Mutating a nanobody against the hydrogenase maturation factor HypA

The starting design was a nanobody that lay with its CDR2 along a strand of HypA from Planctomycetota, while CDR3 reached toward nearby helices. All structures and binding effects described here were computed rather than measured. Numbering is sequential along each chain.

Target: MAPDHRPLNTEHLASVCGQNRVMHELAIATELVRQLGKLAAQHGAGRVQELTVTAGAMRGIVPEALEMAFSYAAKGTCADGAVLRLETVQPVARCRQCDTRYNPTGDSFLCPSCGQANAELVAGNDIVLASVTLEDGSPE

Starting nanobody: DVQLVESGGGLVQPGGSLRLSCAASESITDGDSMAWYRQGPGEQRELVAVIYPANLLWWADSVKGRFTISRDNAKNMVYLLMSNLRPEDTAVYYCNRIGGGPWGQGTQVTVSS

Computed backbone of the complex, before any changes:
Amino acid sequence: MAPDHRPLNTEHLASVCGQNRVMHELAIATELVRQLGKLAAQHGAGRVQELTVTAGAMRGIVPEALEMAFSYAAKGTCADGAVLRLETVQPVARCRQCDTRYNPTGDSFLCPSCGQANAELVAGNDIVLASVTLEDGSPE
Amino acid sequence: DVQLVESGGGLVQPGGSLRLSCAASESITDGDSMAWYRQGPGEQRELVAVIYPANLLWWADSVKGRFTISRDNAKNMVYLLMSNLRPEDTAVYYCNRIGGGPWGQGTQVTVSS
């Protein structure tokens, strides 16, 4: 099954209880559980076994925190016990001055060809539910 | 914690323009990744545009080509220049750091015919 490629809306719970850092990963996890529930219902599945999330490296996601937040958010839902795999993708920037494409990393966000600080990200900055493995809802 | 105050919202006709401002209580440096978010009626808050270090920019597909994010670190200001506004851009707009702290009150943008 191929899930929707649209970016997740990840910020809907950010203001709950004023706990900002923990709420970042929890907000993502809550949205993931919501989307998994919709997918499972659409396909008549009783449970989610595994999901793969891809996230741009510059989105600031701490993998262990997301895994913990997901386990918490999934409790009692169709996603309870599902294995979350997080794959970090390298963003691609395009220099608007010289059109060079490059991967901004660590301390080096400048265009490697012309040295300008004038680029836009053209790929790899989304958080995407890339795949879902559903349990067959047909018990025998 | 940095306090952020959004302003510049208002009522505008479709096709119009607005410039939103975000004043930060502490220094913003080039190392900070600053963003604008929005929340429409009955909707979840969504990321709209980001300015990363070295003026590396990103936009959500829904606003690409119409919105421009910028900042002035000397003034501790972040801006969102919105053009060709549509009714679906109606929302409360917020600024924050990526992965950042408490939200401000936001500024309402209403686009109606």
């Amino acid at each position: 099954m191929a899930p929707d490629h649209r970016p997740l809306n990840t910020e809907h719970l950010a203001s709950v209880c004023g706990q900002n850092r923990v709420m970042h990963e929890l907000a993502i996890a809550t949205e993931l559980v919501r989307q998994l529930g919709k997918l499972a219902a659409q396909h008549g599945a009783g449970r989610v076994q595994e999901l793969t999330v891809t996230a741009g490296a510059m989105r600031g996601i701490v993998p262990e925190a997301l895994e913990m937040a997901f386990s918490y958010a999934a409790k009692g839902t169709c996603a309870d016990g599902a294995v979350l795999r997080l794959e970090t993708v390298q963003p691609v920037a395009r220099c608007r001055q010289c059109d060079t494409r490059y991967n901004p990393t660590g301390d080096s966000f400048l265009c490697p060809s012309c040295g300008q600080a004038n680029a836009e990200l053209v790929a790899g900055n989304d958080i995407v539910l890339a795949s879902v493995t559903l349990e067959d809802g047909s018990p025998e | 914690d940095v306090q952020l105050v959004e302003s510049g919202g208002g009522l505008v006709q479709p096709g119009g323009s607005l410039r939103l401002s975000c004043a930060a209580s502490e220094s913003i440096t080039d190392g900070d990744s600053m963003a604008w978010y929005r929340q429409g009626p009955g909707e979840q808050r969504e990321l709209v545009a980001v300015i990363y270090p070295a003026n590396l920019l990103w936009w959500a597909d829904s606003v690409k080509g119409r919105f421009t994010i910028s900042r002035d670190n000397a003034k501790n200001m972040v801006y969102l220049l919105m053009s060709n506004l549509r009714p679906e851009d109606t929302a409360v707009y917020y600024c924050n750091r990526i992965g950042g702290g408490p939200w401000g009150q936001g500024t309402q943008v209403t686009v109606s015919s």

The backbone of binder Leu57 paired with target Ala119 and Leu121. Around it, CDR2 covered the target's hydrophobic Met58, Phe109 and Leu121, while binder Leu47 and Ile98 rested against target Arg59. Every mutation was made in the nanobody, and each mutant was compared with the baseline, the best design so far.

The first mutant combined p.Leu56Val, p.Leu57Tyr and p.Gly101Glu. Leu56 had filled a patch including target Met58, Pro104 and Phe109, Leu57 had paired with the strand, and Gly101 had grazed target Asn20. Computed binding went up, and this became the baseline. Val56 covered less surface, Tyr57 kept the pairing, and Glu101 hydrogen-bonded to the backbone of target Arg21 and Val22. Binder Asn55 also gained a backbone bond to target Ala119. The added bonds may have helped, but no mutation was isolated.

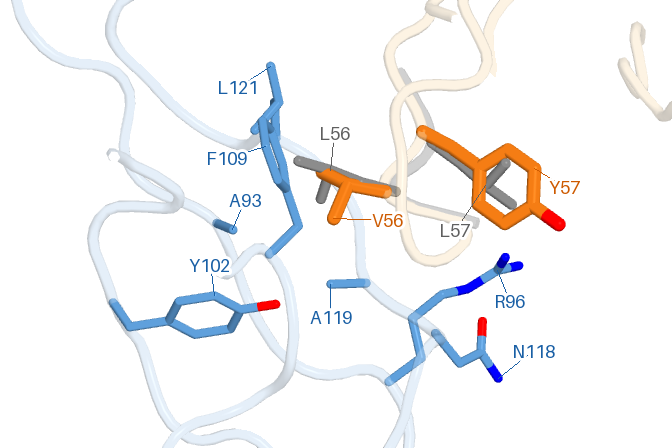
The p.Leu56Val and p.Leu57Tyr sites near target Phe109, Ala119 and Leu121, with old side chains gray, new ones orange and target residues blue. Each close-up shows one of several predicted models, with close polar atoms joined by dashes; the text counts only contacts that most of the models share.

Next, p.Tyr57Gly removed the side chain from the residue paired with target Ala119 and Leu121. The mutant ranked far lower and could not be placed reliably. Glycine can make the same backbone bonds, but its flexibility probably destabilized the strand.

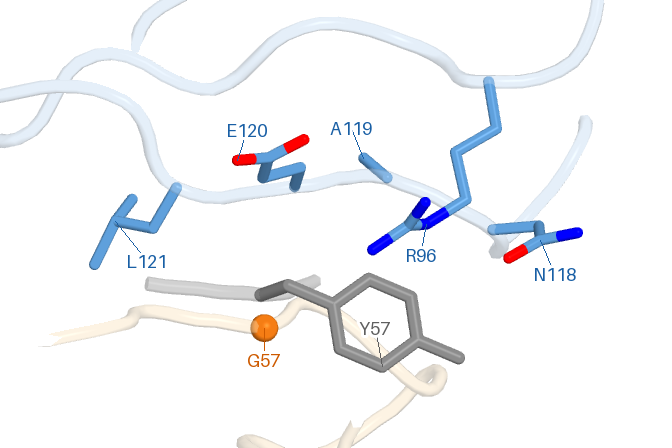
Mutation p.Tyr57Gly beside target Ala119, Glu120 and Leu121.

In CDR3, p.Ile98Pro replaced the side chain lying against target Arg59. The predicted effect was strongly negative. Pro98 found no lasting contact, the nanobody shifted, and its Gln44 left target Thr30. Lost packing or proline's constrained backbone could have been responsible.

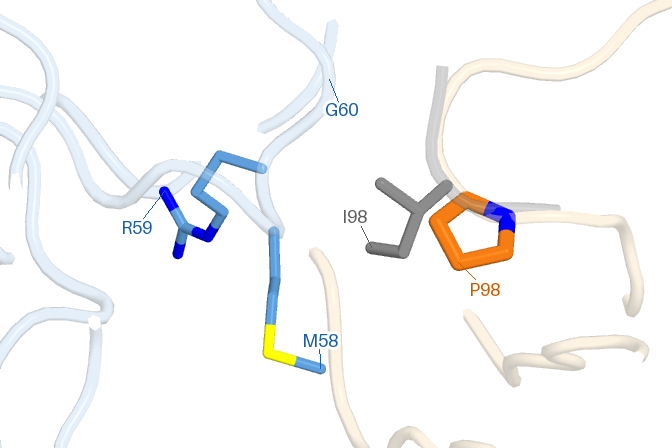
Mutation p.Ile98Pro beside target Met58, Arg59 and Gly60.

Mutations p.Ala54Pro, p.Tyr57Asp and p.Glu101Asp came together. Ala54 had touched target Phe109, Leu110 and Ala117, Tyr57 had paired with the strand, and Glu101 had bonded to target Arg21 and Val22. This mutant was predicted to bind worse. Asp57 gained a salt bridge to target Arg96, and binder Asn55 rearranged its hydrogen bonds, but Pro54 kept only Ala117 and the shorter Asp101 scarcely reached the target. The losses apparently outweighed the new charge pair.

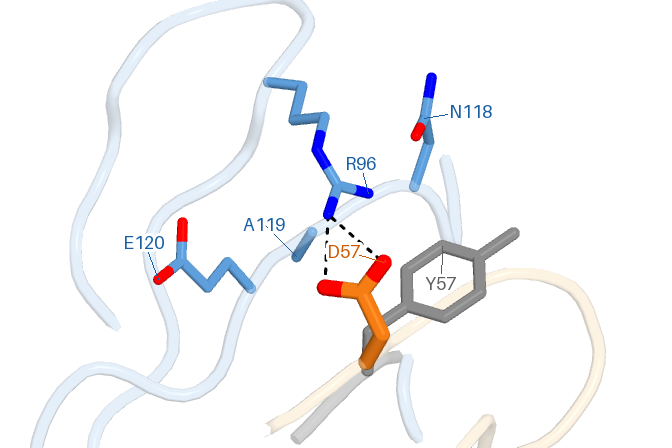
Mutation p.Tyr57Asp with target Arg96 and Ala119.

Another mutant carried p.Tyr52Arg, p.Pro53Asp and p.Gly99Asn. Tyr52 had packed against target Met58 and Leu121 and hydrogen-bonded to Asn125 and the Met58 backbone. Pro53 had met target Phe109, and Gly99 had brushed target Gly60. The calculation strongly disfavored the combination, giving no dependable placement. Charges may have suited this hydrophobic patch poorly.

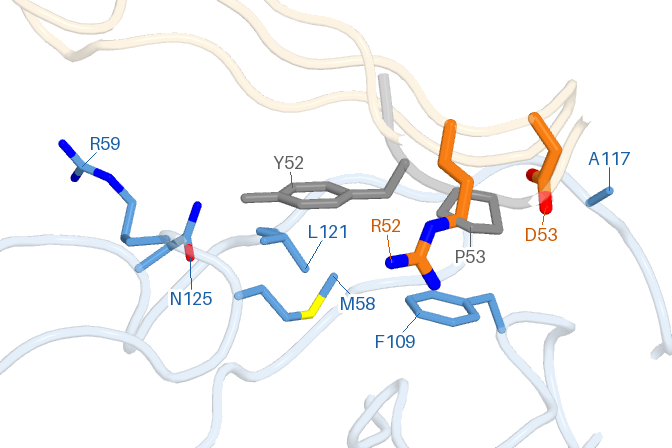
Mutations p.Tyr52Arg and p.Pro53Asp, overlaid on the baseline pose near target Met58 and Phe109.

With p.Glu101Val, a small hydrophobic residue replaced the glutamate bonded to the backbone of target Arg21 and Val22. The mutant ranked higher and became the baseline. Val101 packed against target Arg21 and Met23. Nonpolar contact may have been worth more here than hydrogen bonds that required stripping water from a charged group.

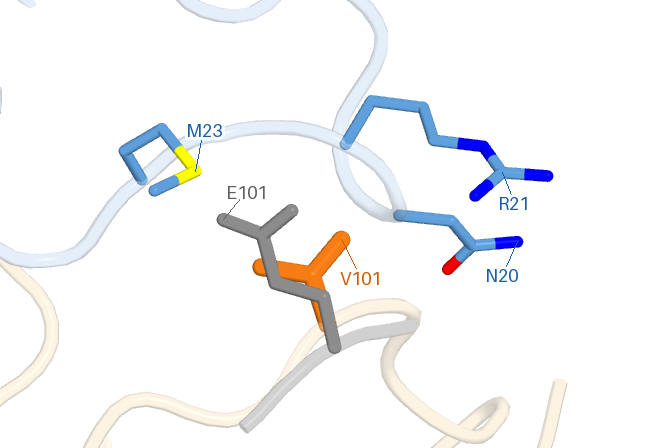
Mutation p.Glu101Val near target Arg21 and Met23, with the old binder overlaid on the new pose.

Mutation p.Ala54Gly trimmed a residue that touched target Phe109 and Ala117 and shared a backbone bond with Asn118. Computed binding went down. Gly54 only skimmed Ala117, suggesting that the methyl group had supplied packing and steadied the loop.

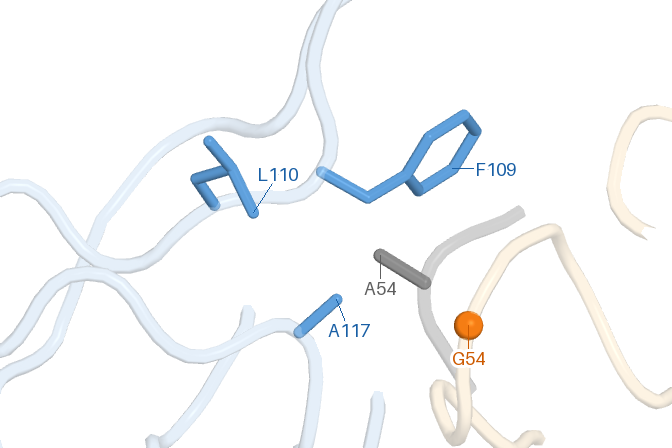
Mutation p.Ala54Gly beside target Phe109, Leu110 and Ala117.

Then came p.Tyr52Trp, p.Gly99Tyr and p.Pro102Arg. Tyr52 had bonded to target Met58 and Asn125, whereas Gly99 had only brushed target His24 and Gly60, and Pro102 target Asn20 and Arg21. Predicted binding was much worse, with no convincing arrangement. Crowding by the larger side chains was one possible cause.

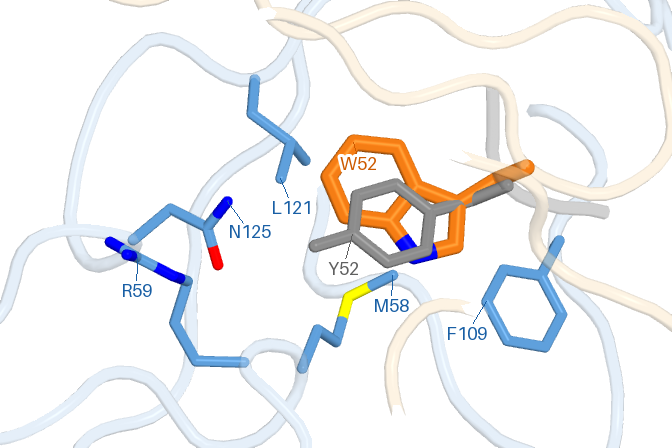
Mutation p.Tyr52Trp, overlaid on the baseline pose near target Met58 and Asn125.

The next mutant joined p.Asn55Ser, p.Ile98Phe and p.Pro102Ala. Asn55 had bonded to the backbone of target Ala117 and Ala119, Ile98 had leaned on target Arg59, and Pro102 had grazed target Asn20 and Arg21. It ranked far lower. Without a trustworthy complex, the contacts could not show which change mattered.

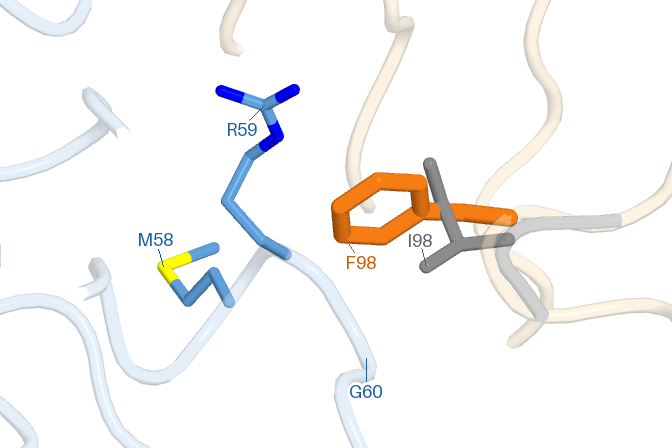
Mutation p.Ile98Phe, overlaid on the baseline pose near target Arg59.

Mutations p.Ala54Gln, p.Trp58Leu and p.Gly99Leu followed. Ala54 had sat against target Phe109, Trp58 against target Leu121 and Asn125, and Gly99 lightly against target His24 and Gly60. Computed binding fell sharply. The nanobody docked differently, with Leu58 on target Leu8, Met23 and Ala27, Leu99 on target Glu31 and Ile127, and Gln54 just reaching target Arg6. Losing the broad tryptophan ring may have contributed.

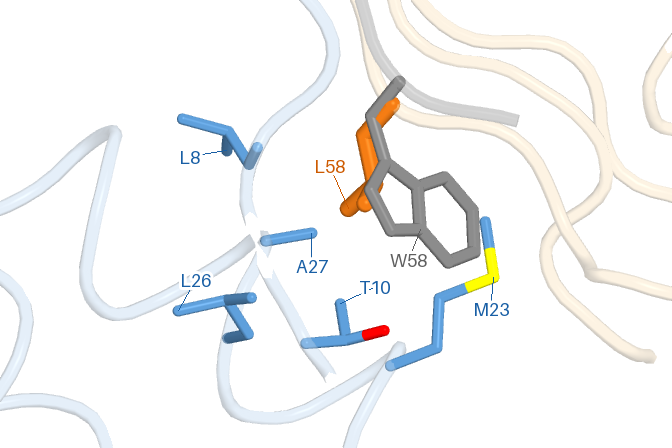
Mutation p.Trp58Leu near target Leu8, Met23 and Ala27, with the old binder overlaid on the new pose.

Within CDR2, p.Tyr52Leu, p.Pro53His and p.Val56Phe changed residues that together covered target Met58, Phe109, Ala119 and Leu121. The mutant was heavily disfavored and had no credible pose. Leucine lacked tyrosine's hydroxyl, and the new rings may have overfilled the patch.

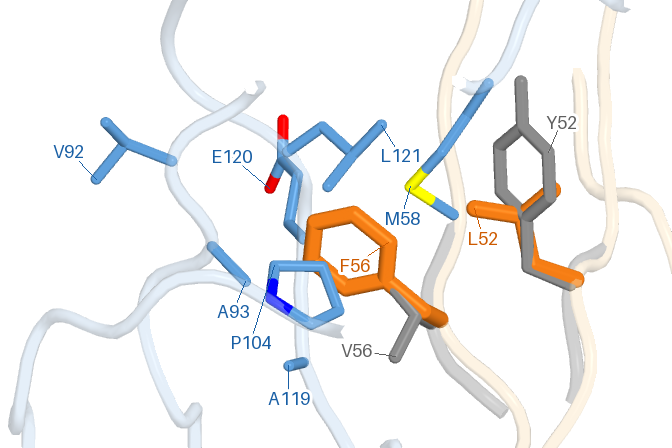
Mutations p.Val56Phe and p.Tyr52Leu, overlaid on the baseline pose near target Met58 and Leu121.

On its own, p.Tyr52Phe removed just the hydroxyl from the residue bonded to target Met58 and Asn125. The predicted effect was large and negative, leaving the placement uncertain. Since the ring remained, the hydroxyl's hydrogen bonds probably anchored this region, which would also fit the results with arginine, tryptophan and leucine.

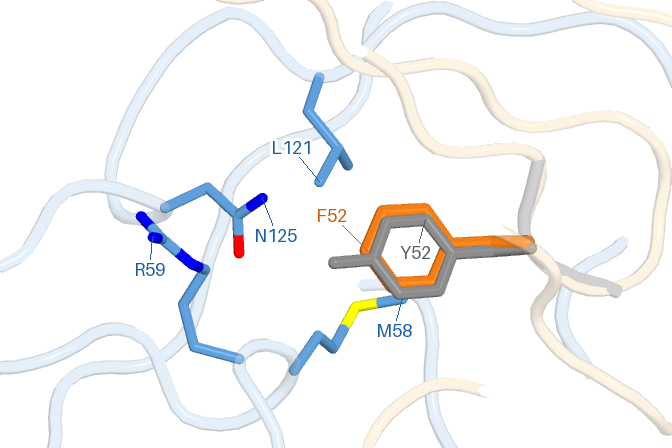
Mutation p.Tyr52Phe, overlaid on the baseline pose near target Met58 and Asn125.

Another combination was p.Tyr52Phe, p.Asn55Trp and p.Tyr57Leu. Tyr52 had bonded to target Met58 and Asn125, Asn55 to target Ala117 and Ala119, and Tyr57 to the strand. It ranked far below the baseline, with no reliable complex. The missing Tyr52 hydroxyl alone could have accounted for this.

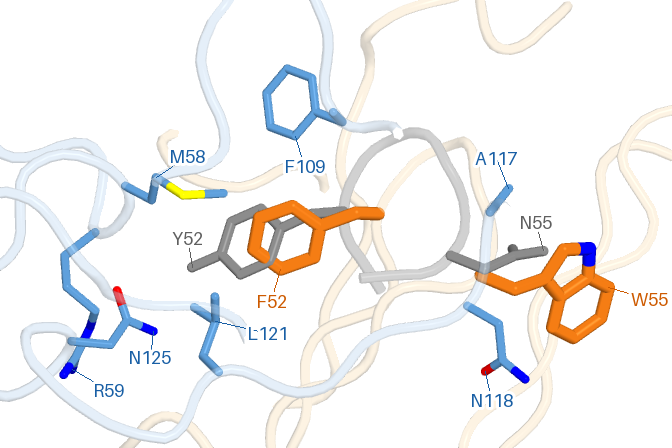
Mutations p.Asn55Trp and p.Tyr52Phe, overlaid on the baseline pose near target Ala117 and Asn125.

Mutations p.Tyr52Trp, p.Val56Leu and p.Tyr57Trp altered residues that all contacted target Leu121. This mutant was predicted to bind much worse, and no clear pose emerged. Leu56 had been accommodated in the starting design, so the tryptophans were likelier causes, particularly at position 52.

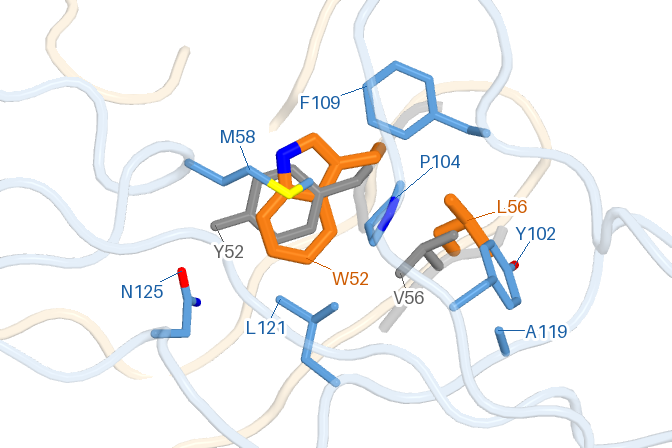
Mutations p.Tyr52Trp and p.Val56Leu, overlaid on the baseline pose near target Phe109 and Leu121.

A further mutant carried p.Ala54Ile, p.Tyr57Leu and p.Trp59Phe. Ala54 had touched target Phe109 and Ala117, Tyr57 had paired with the strand, and Trp59 had rested on target Glu120. Computed binding dropped steeply, and the docking was uncertain. Because Leu57 had paired normally at the start, added bulk at 54 or the smaller ring at 59 seemed more plausible explanations.

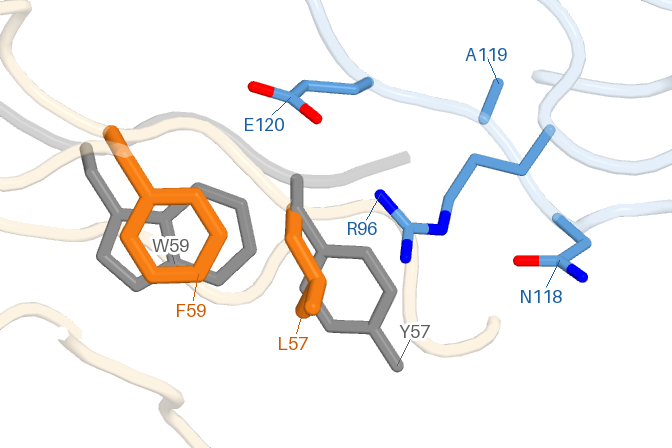
Mutations p.Tyr57Leu and p.Trp59Phe beside target Arg96 and Glu120.

The best design overall carried p.Leu56Val, p.Leu57Tyr and p.Gly101Val, the last reached through glutamate. It ranked far higher than the start, with moderate confidence in its predicted interface. Its framework also took part: Asp1 formed a salt bridge with target Arg21, and Trp103 hydrogen-bonded to target Asn20 and Val22.

Final nanobody: DVQLVESGGGLVQPGGSLRLSCAASESITDGDSMAWYRQGPGEQRELVAVIYPANVYWWADSVKGRFTISRDNAKNMVYLLMSNLRPEDTAVYYCNRIGGVPWGQGTQVTVSS

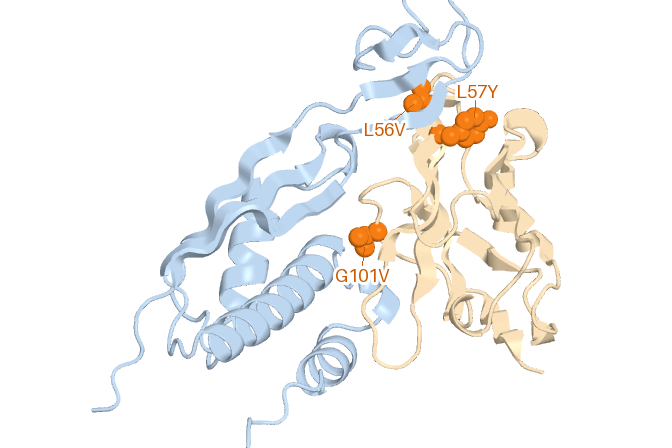
The final complex, with the target pale blue, the binder pale orange and side chains that differ from the start as orange spheres.

The predictions favored a binder whose backbone at 55 and 57 paired with target Ala119 and Leu121, supported by Tyr52 with its hydroxyl intact. They preferred alanine to glycine at 54, and valine to glutamate at 101, beside target Met23. The best design also had compact Pro53 and Val56 against target Phe109, Trp58 and Trp59 along the strand, and Ile98 on target Arg59, although most of these were varied only in combination. The clearest changes to avoid were replacing Tyr52, placing glycine at 54 or 57, and introducing proline at 98.